# Side-chain replacements in a nanobody designed against small nuclear ribonucleoprotein G

The target was small nuclear ribonucleoprotein G from Saccharomyces cerevisiae.

Target sequence: MVSTPELKKYMDKKILLNINGSRKVAGILRGYDIFLNVVLDDAMEINGEDPANNHQLGLQTVIRGNSIISLEALDAI

Starting nanobody (VHH), numbered sequentially: QLQLVESGGGLVQAGGSMRLSCAASRNIRYNLMGWHRQAPGKQRELVAKILLSIIDYADSVKGRFTISRDNTKNTVYLQMNSLKVEDTAVYYCAADSLGGDDIYWGQGTQVTVSS

The predicted pose of the binder on its target:
């Protein structure tokens, strides 16, 4: 479960969001609210292991908090 | 427990190429995998990391090194081209623990680049 304190530590970091429908979105966390809606810079939908299947979502993309299943930090290692 | 075993290191001439392999003891499809290196007297530093199709490189190796993976073999590779003496280090394979704080490390493989 993702929370506001957890999101604060990931501000300005590249993250991977797992969202409803087994969809994955990577981007740089630029903002969030108390409902856990988030703003990502340079967001990209990740479709498996082939980069040719990935789709750019735009310079700034809002992801609704209620669609987020989990968050993974891409700076863990 | 995830075990990581590196191979492929050795002695190589400057300007040469070398490929490192990291064999994992179980499936690594969803792990954040990477290579770090440590030269004598220096701190361990990230070289490259990969999760799915997401890849990042240290600035010092961009354009020369390529990280890749073969999930059917549970293996991550580091192709190193245009090697320089400053690339001399012990190279370590790393994996995250998927929601834990622990990092799994291999024992390392020595790469020595001679001029």
């Amino acid at each position: 479960m993702v929370s506001t304190p957890e999101l604060k530590k990931y501000m300005d970091k590249k993250i991977l969001l797992n969202i409803n429908g087994s969809r994955k979105v990577a981007g740089i966390l630029r903002g969030y609210d108390i409902f856990l809606n988030v703003v990502l810079d340079d967001a990209m939908e990740i479709n498996g292991e082939d980069p040719a299947n990935n789709h750019q979502l735009g310079l700034q993309t809002v992801i609704r908090g209620n669609s987020i299943i989990s968050l993974e930090a891409l700076d863990a290692i | 427990q995830l075990q990581l075993v590196e191979s492929g290191g050795g002695l190589v001439q400057a300007g040469g190429s070398m490929r490192l392999s990291c064999a994992a003891s179980r499936n690594i499809r969803y792990n954040l995998m990477g290579w770090h290196r440590q030269a004598p007297g220096k701190q361990r530093e990230l070289v490259a990391k990969i999760l799915l199709s997401i890849i990042d490189y240290a600035d010092s190796v961009k354009g020369r090194f390529t990280i890749s993976r073969d999930n059917t073999k549970n293996t991550v590779y580091l192709q190193m081209n245009s090697l320089k003496v400053e690339d001399t280090a012990v190279y370590y394979c790393a994996a995250d623990s998927l929601g834990g704080d622990d990092i799994y490390w291999g024992q390392g493989t020595q790469v020595t680049v001679s001029s």

All structures and outcomes described here were predicted computationally, and none was tested by experiment.

## L to T at position 32

Replacing L with T at position 32, in the binder's CDR1, lowered predicted affinity. Threonine is smaller and more polar than leucine, but neither the starting design nor the variant was placed reliably on the target, so no lost contact could be identified.

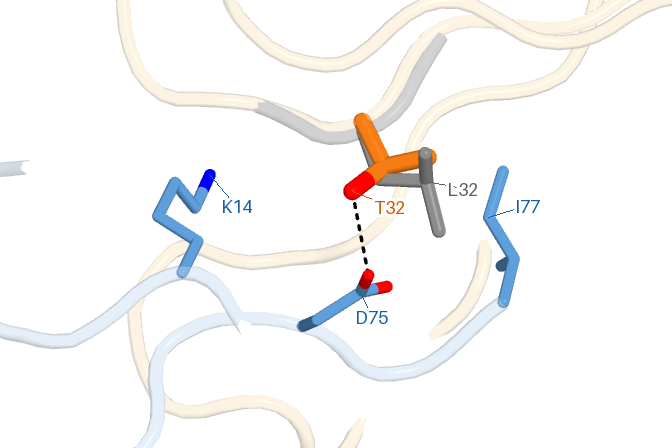
L to T at position 32, with the old binder overlaid on the new pose, showing the old side chain in gray, the new one in orange and target K14, D75 and I77 in blue. Each close-up shows one of several predicted models, with close polar atoms joined by dashes; the text goes by what most predictions agree on, which may be fewer bonds.

## L to I at position 32

The variant with L to I at position 32 was a poorer predicted binder than the starting design. Isoleucine keeps leucine's size and hydrophobicity but branches closer to the backbone. Shape may therefore have mattered, although the binding geometry remained uncertain.

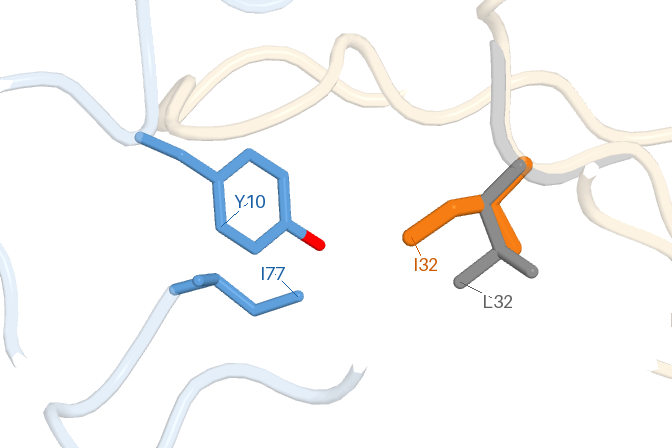
L to I at position 32, with target Y10 and I77 and the old binder overlaid on the new pose.

## L to N at position 51

Computed binding went down with L to N at position 51, in CDR2. A polar amide in place of a hydrocarbon could have removed useful nonpolar surface, but there was no dependable pose against which to check this.

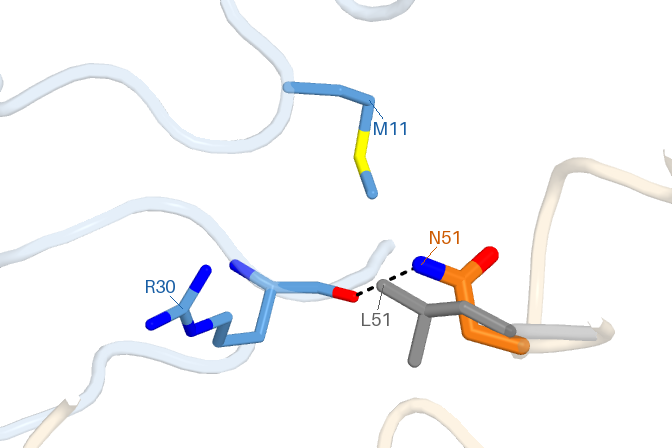
L to N at position 51, with target M11 and R30 and the old binder superposed on the new pose.

## K to N at position 49

With K to N at position 49, in CDR2, predicted affinity fell. The replacement shortened the side chain and removed its positive charge. The complex was too uncertain to show which change mattered, and lysine was retained.

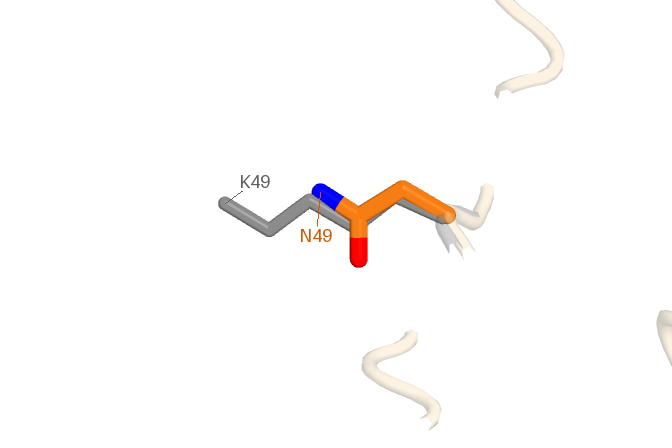
K to N at position 49, with the old binder overlaid on the new pose and no target residue near enough to draw.

## L to I at position 32 and G to Y at position 34

Combining L to I at position 32 with G to Y at position 34 gave a poorer predicted binder. This CDR1 variant also lacked a well-defined pose. The isoleucine had already been unfavorable alone, so the effect of the bulky tyrosine was unclear.

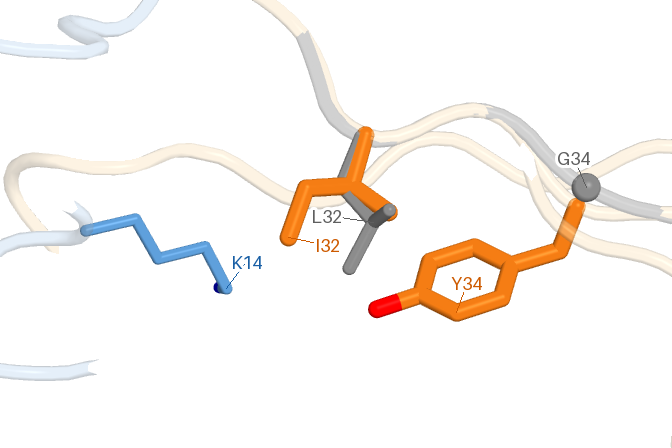
L to I at position 32 and G to Y at position 34, with target K14 and the old binder overlaid on the new pose.

## G to L at position 34

Predicted affinity fell after G to L at position 34. Adding a side chain may have crowded neighboring residues or restricted the CDR1 backbone, though no reliable contacts were available to explain the result. The starting sequence remained the working design.

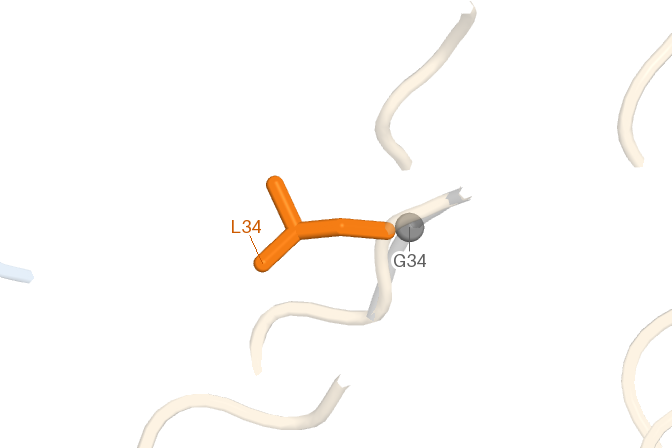
G to L at position 34, with the old binder superposed on the new pose and no target residue within drawing range.

## L to F at position 52

Computed binding was essentially unchanged by L to F at position 52, in CDR2. An aromatic ring alone did not settle the nanobody into a credible orientation, and the replacement was not kept.

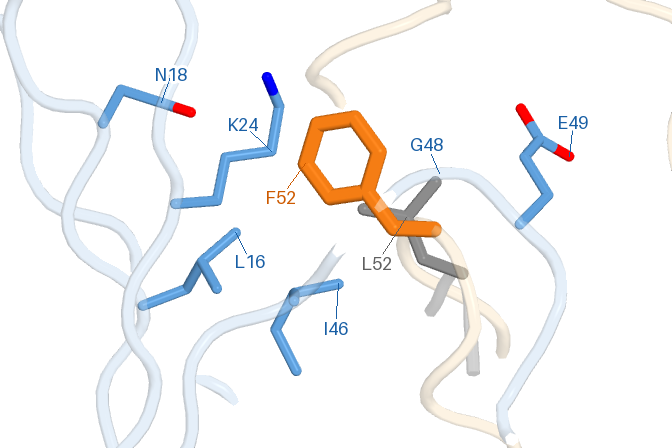
L to F at position 52, with target L16, N18, K24, I46, G48 and E49.

## L to Y at position 52

The variant with L to Y at position 52 was a better predicted binder and became the working design. A confident pose emerged, with binder Y52 resting against the target's strand residues L16 and K24. A tyrosine ring can cover both a leucine and the hydrocarbon stem of a lysine. Because phenylalanine had brought no gain, the hydroxyl probably contributed, although no hydrogen bond was identified for it here.

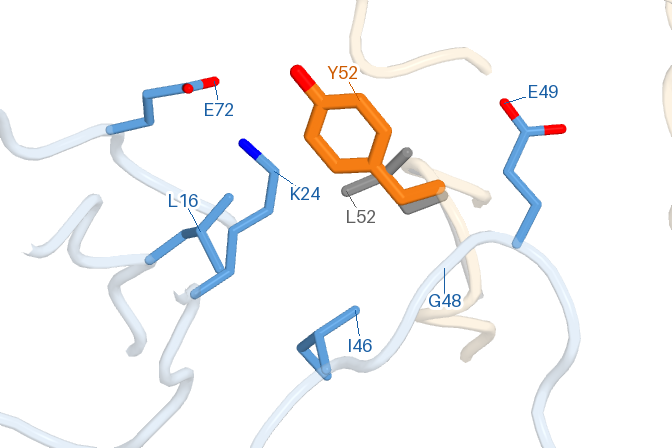
L to Y at position 52, with target L16, K24, I46, G48, E49 and E72.

## Y to L at position 52 and L to G at position 98

Computed binding went down when Y to L at position 52 was paired with L to G at position 98, in CDR3. Binder L52 still met target K24 but exchanged L16 for I46. Binder G98 grazed target L71 and E72, whereas L98 had made no consistent contact. Elsewhere, binder Y30 gained contact with target K24, and binder D96 and I103 with target A76. Losing the tyrosine plausibly outweighed these additions, but the glycine could also have contributed. Neither replacement was kept.

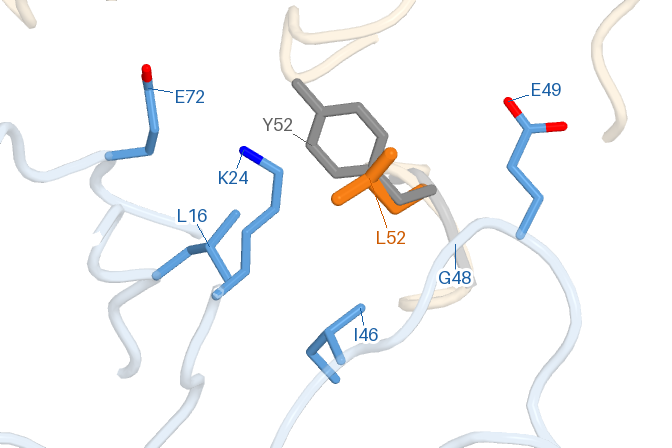
Y to L at position 52, with target L16, K24, I46, G48, E49 and E72.

## S to N at position 53

Predicted affinity stayed about level with S to N at position 53, in CDR2. The serine had lain against target E49 and P51 and hydrogen bonded to target N54. Asparagine kept that bond, added one to the backbone of target G48, and contacted D50 and P51. Binder L51 and Y52 also reached target E72, the tyrosine forming a hydrogen bond. The extra contacts brought no net advantage, and S53 stayed.

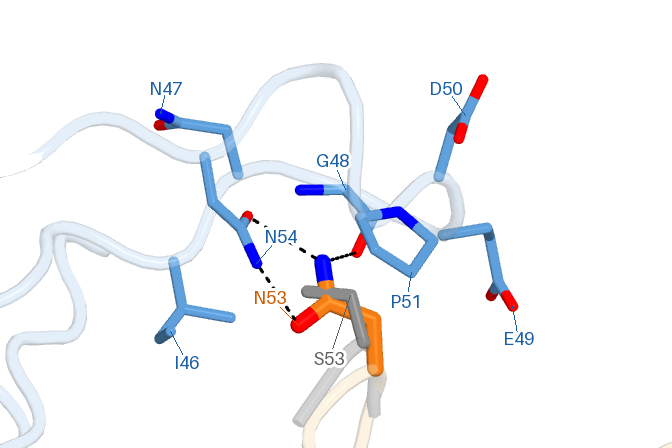
S to N at position 53, with target I46 through P51 and N54.

## Y to R at position 30

Predicted affinity rose with Y to R at position 30, in CDR1, and this replacement was carried forward. Both side chains only brushed target E72, so direct contacts did not explain the gain. A longer-range attraction between arginine and that glutamate was one possibility.

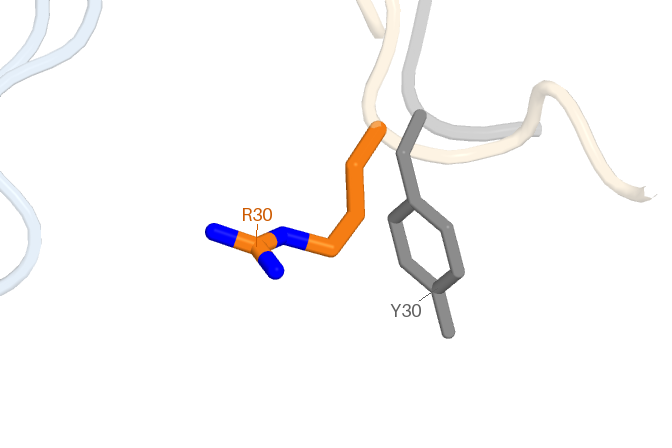
Y to R at position 30, with no target residue near enough to draw.

## I to S at position 54

Replacing I with S at position 54, in CDR2, produced a far poorer predicted binder. The isoleucine had nestled against target I46 and L74, and with serine the nanobody no longer had a reliable placement. A small polar side chain probably could not cover this hydrophobic patch.

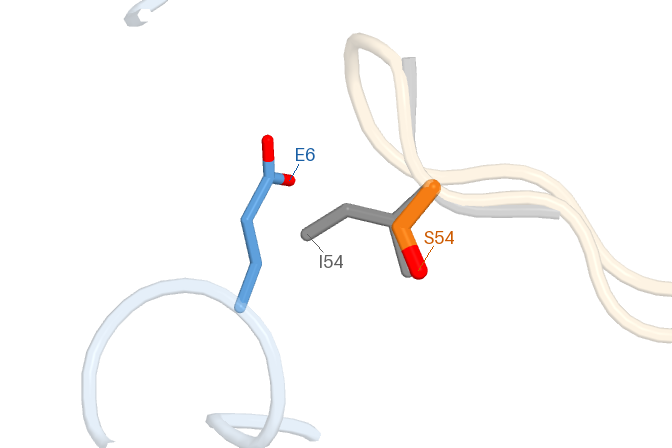
I to S at position 54, with target E6 and the old binder overlaid on the new pose.

## L to I at position 32, alongside R30 and Y52

Computed binding went down sharply when L to I at position 32 was made in the updated working design. Leucine had contacted L74, A76 and I77 in the target's C-terminal tail, while isoleucine reached only L74 and I77. Binder L51 and Y52 gained contacts with target L16 and I46, respectively, but binder D96 came close to the likewise negative target E72. A poorer fit to the tail and charge repulsion may both have contributed. Leucine was retained.

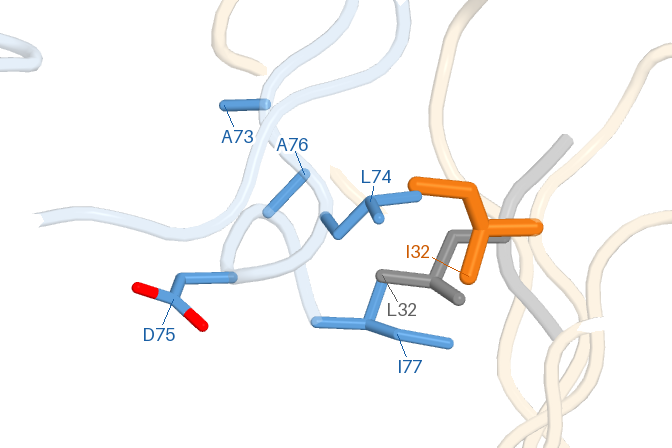
L to I at position 32, with target A73, L74, D75, A76 and I77.

## I to W at position 54 and A to F at position 95

Together, I to W at position 54 and A to F at position 95 gave a far better predicted binder, and both entered the working design. Binder W54 kept the contact with target L74 and traded I46 for the strand residues K14 and A26. In CDR3, A95 had lightly touched target I77, whereas F95 had no persistent target partner. Binder L32 also lost its contact with target A76, suggesting that this contact was dispensable.

The broad indole ring suited a surface formed by alanine, leucine and a lysine stem, offering a plausible explanation. However, neither replacement was tested alone, and F95 could have acted by shaping CDR3.

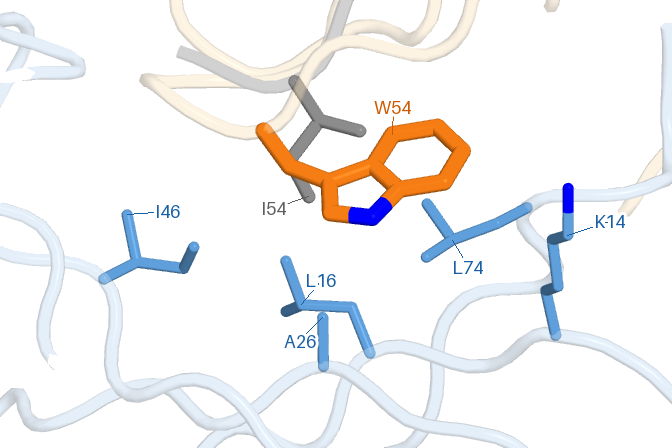
I to W at position 54, with target K14, L16, A26, I46 and L74.

## S to L at position 53

With S to L at position 53, predicted affinity fell steeply. The serine had fitted against target E49, D50 and P51, hydrogen bonding to the G48 backbone and engaging target N54 through both side-chain and backbone hydrogen bonds. The leucine variant had no trustworthy pose and was dropped. Since asparagine had been tolerated earlier, this site appeared to need a compact side chain capable of hydrogen bonding.

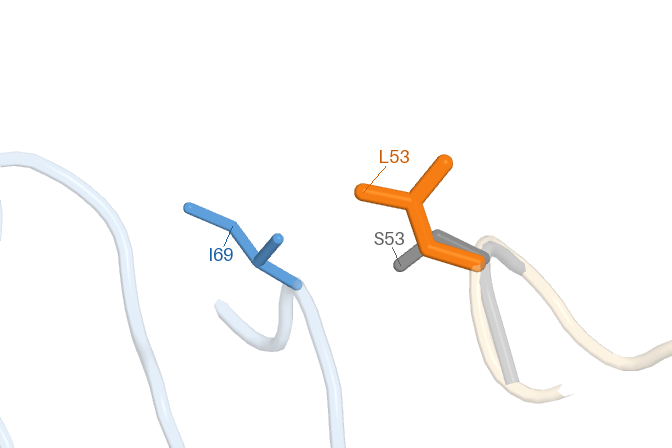
S to L at position 53, with target I69 and the old binder superposed on the new pose.

## Y to L at position 52

Made alone, Y to L at position 52 yielded a much poorer predicted binder. The tyrosine had lain across target L16 and K24, and without it the pose became uncertain. Leucine had supported a pose in the earlier variant carrying G98, but it trailed tyrosine in every comparison, consistent with a preference for the hydroxyl-bearing ring.

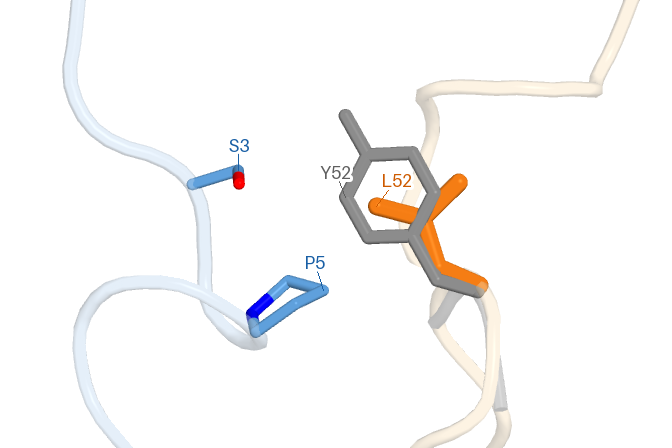
Y to L at position 52, with target S3 and P5 and the old binder overlaid on the new pose.

## G to W at position 34

Computed binding went down markedly with G to W at position 34. Glycine had just reached target I77, and the tryptophan variant could not be placed with confidence. The large ring may have occupied space needed by the target's terminal residue or disturbed the binder itself. Either reading fitted the earlier leucine and tyrosine variants, and glycine stayed.

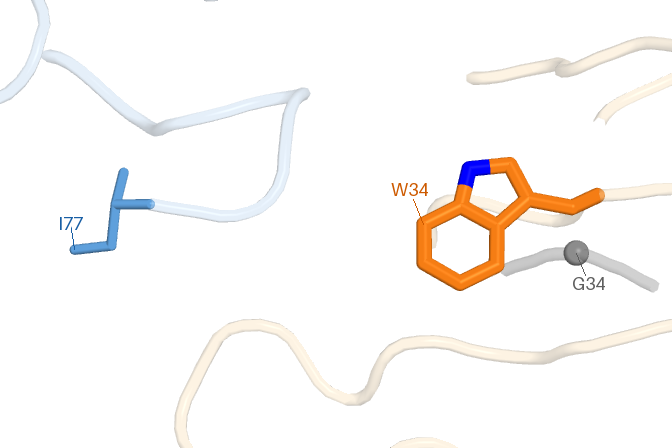
G to W at position 34, with target I77.

## G to Y at position 99

Predicted affinity fell with G to Y at position 99, in CDR3. A glancing contact between glycine and target Y10 gave way to tyrosine packing against target E72, while binder D96 and I103 gained contact with target A76. These contacts did not account for the decline, which may have reflected lost loop flexibility. The replacement was not kept.

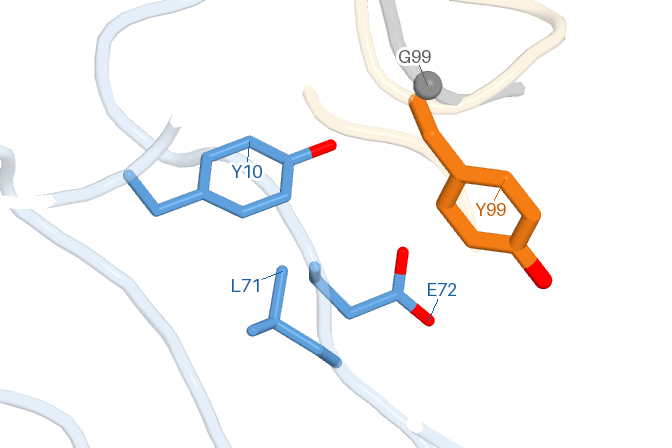
G to Y at position 99, with target Y10, L71 and E72.

## The resulting design and the target's preferences

The best design carried Y to R at position 30, L to Y at position 52, I to W at position 54 and A to F at position 95. It was a far better predicted binder than the starting nanobody, and its interface was modelled with moderate confidence.

Final sequence: QLQLVESGGGLVQAGGSMRLSCAASRNIRRNLMGWHRQAPGKQRELVAKILYSWIDYADSVKGRFTISRDNTKNTVYLQMNSLKVEDTAVYYCAFDSLGGDDIYWGQGTQVTVSS

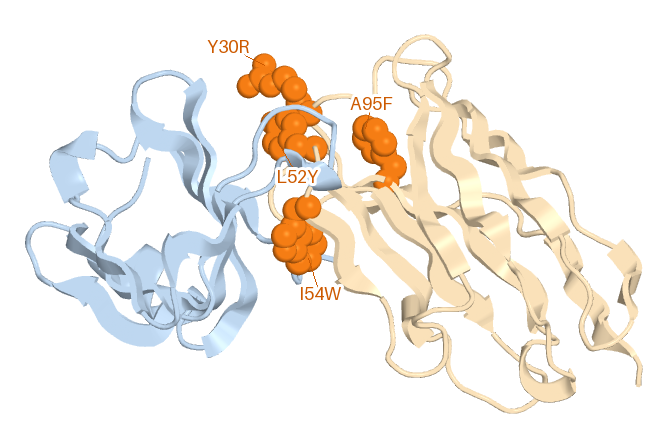
The whole final complex, with the target in pale blue, the binder in pale orange and side chains that differ from the start as orange spheres.

The predictions favored an interface centered on CDR2, with tyrosine at position 52 against target L16 and K24, a compact hydrogen-bonding residue at 53 beside target G48 through N54, and a large hydrophobic residue at 54. Tryptophan there, introduced with F95, covered target K14, A26 and L74. Binder L51 added packing against target L16, E72 and L74.

The target's tail supplied another anchor, with I77 surrounded by binder L32, H36, K49, A94 and I103. Binder H36 and K49 hydrogen bonded to the tail's backbone. Salt bridges joined binder K49, D56 and R69 to target D75, K14 and E49, respectively, although positions 56 and 69 were never varied.

The predictions also favored arginine at binder position 30, leucine at 32 and glycine at 34 and 99. They disfavored β-branched residues at 32, bulk at 34, asparagine at 49 or 51, leucine at 52 or 53, and serine at 54.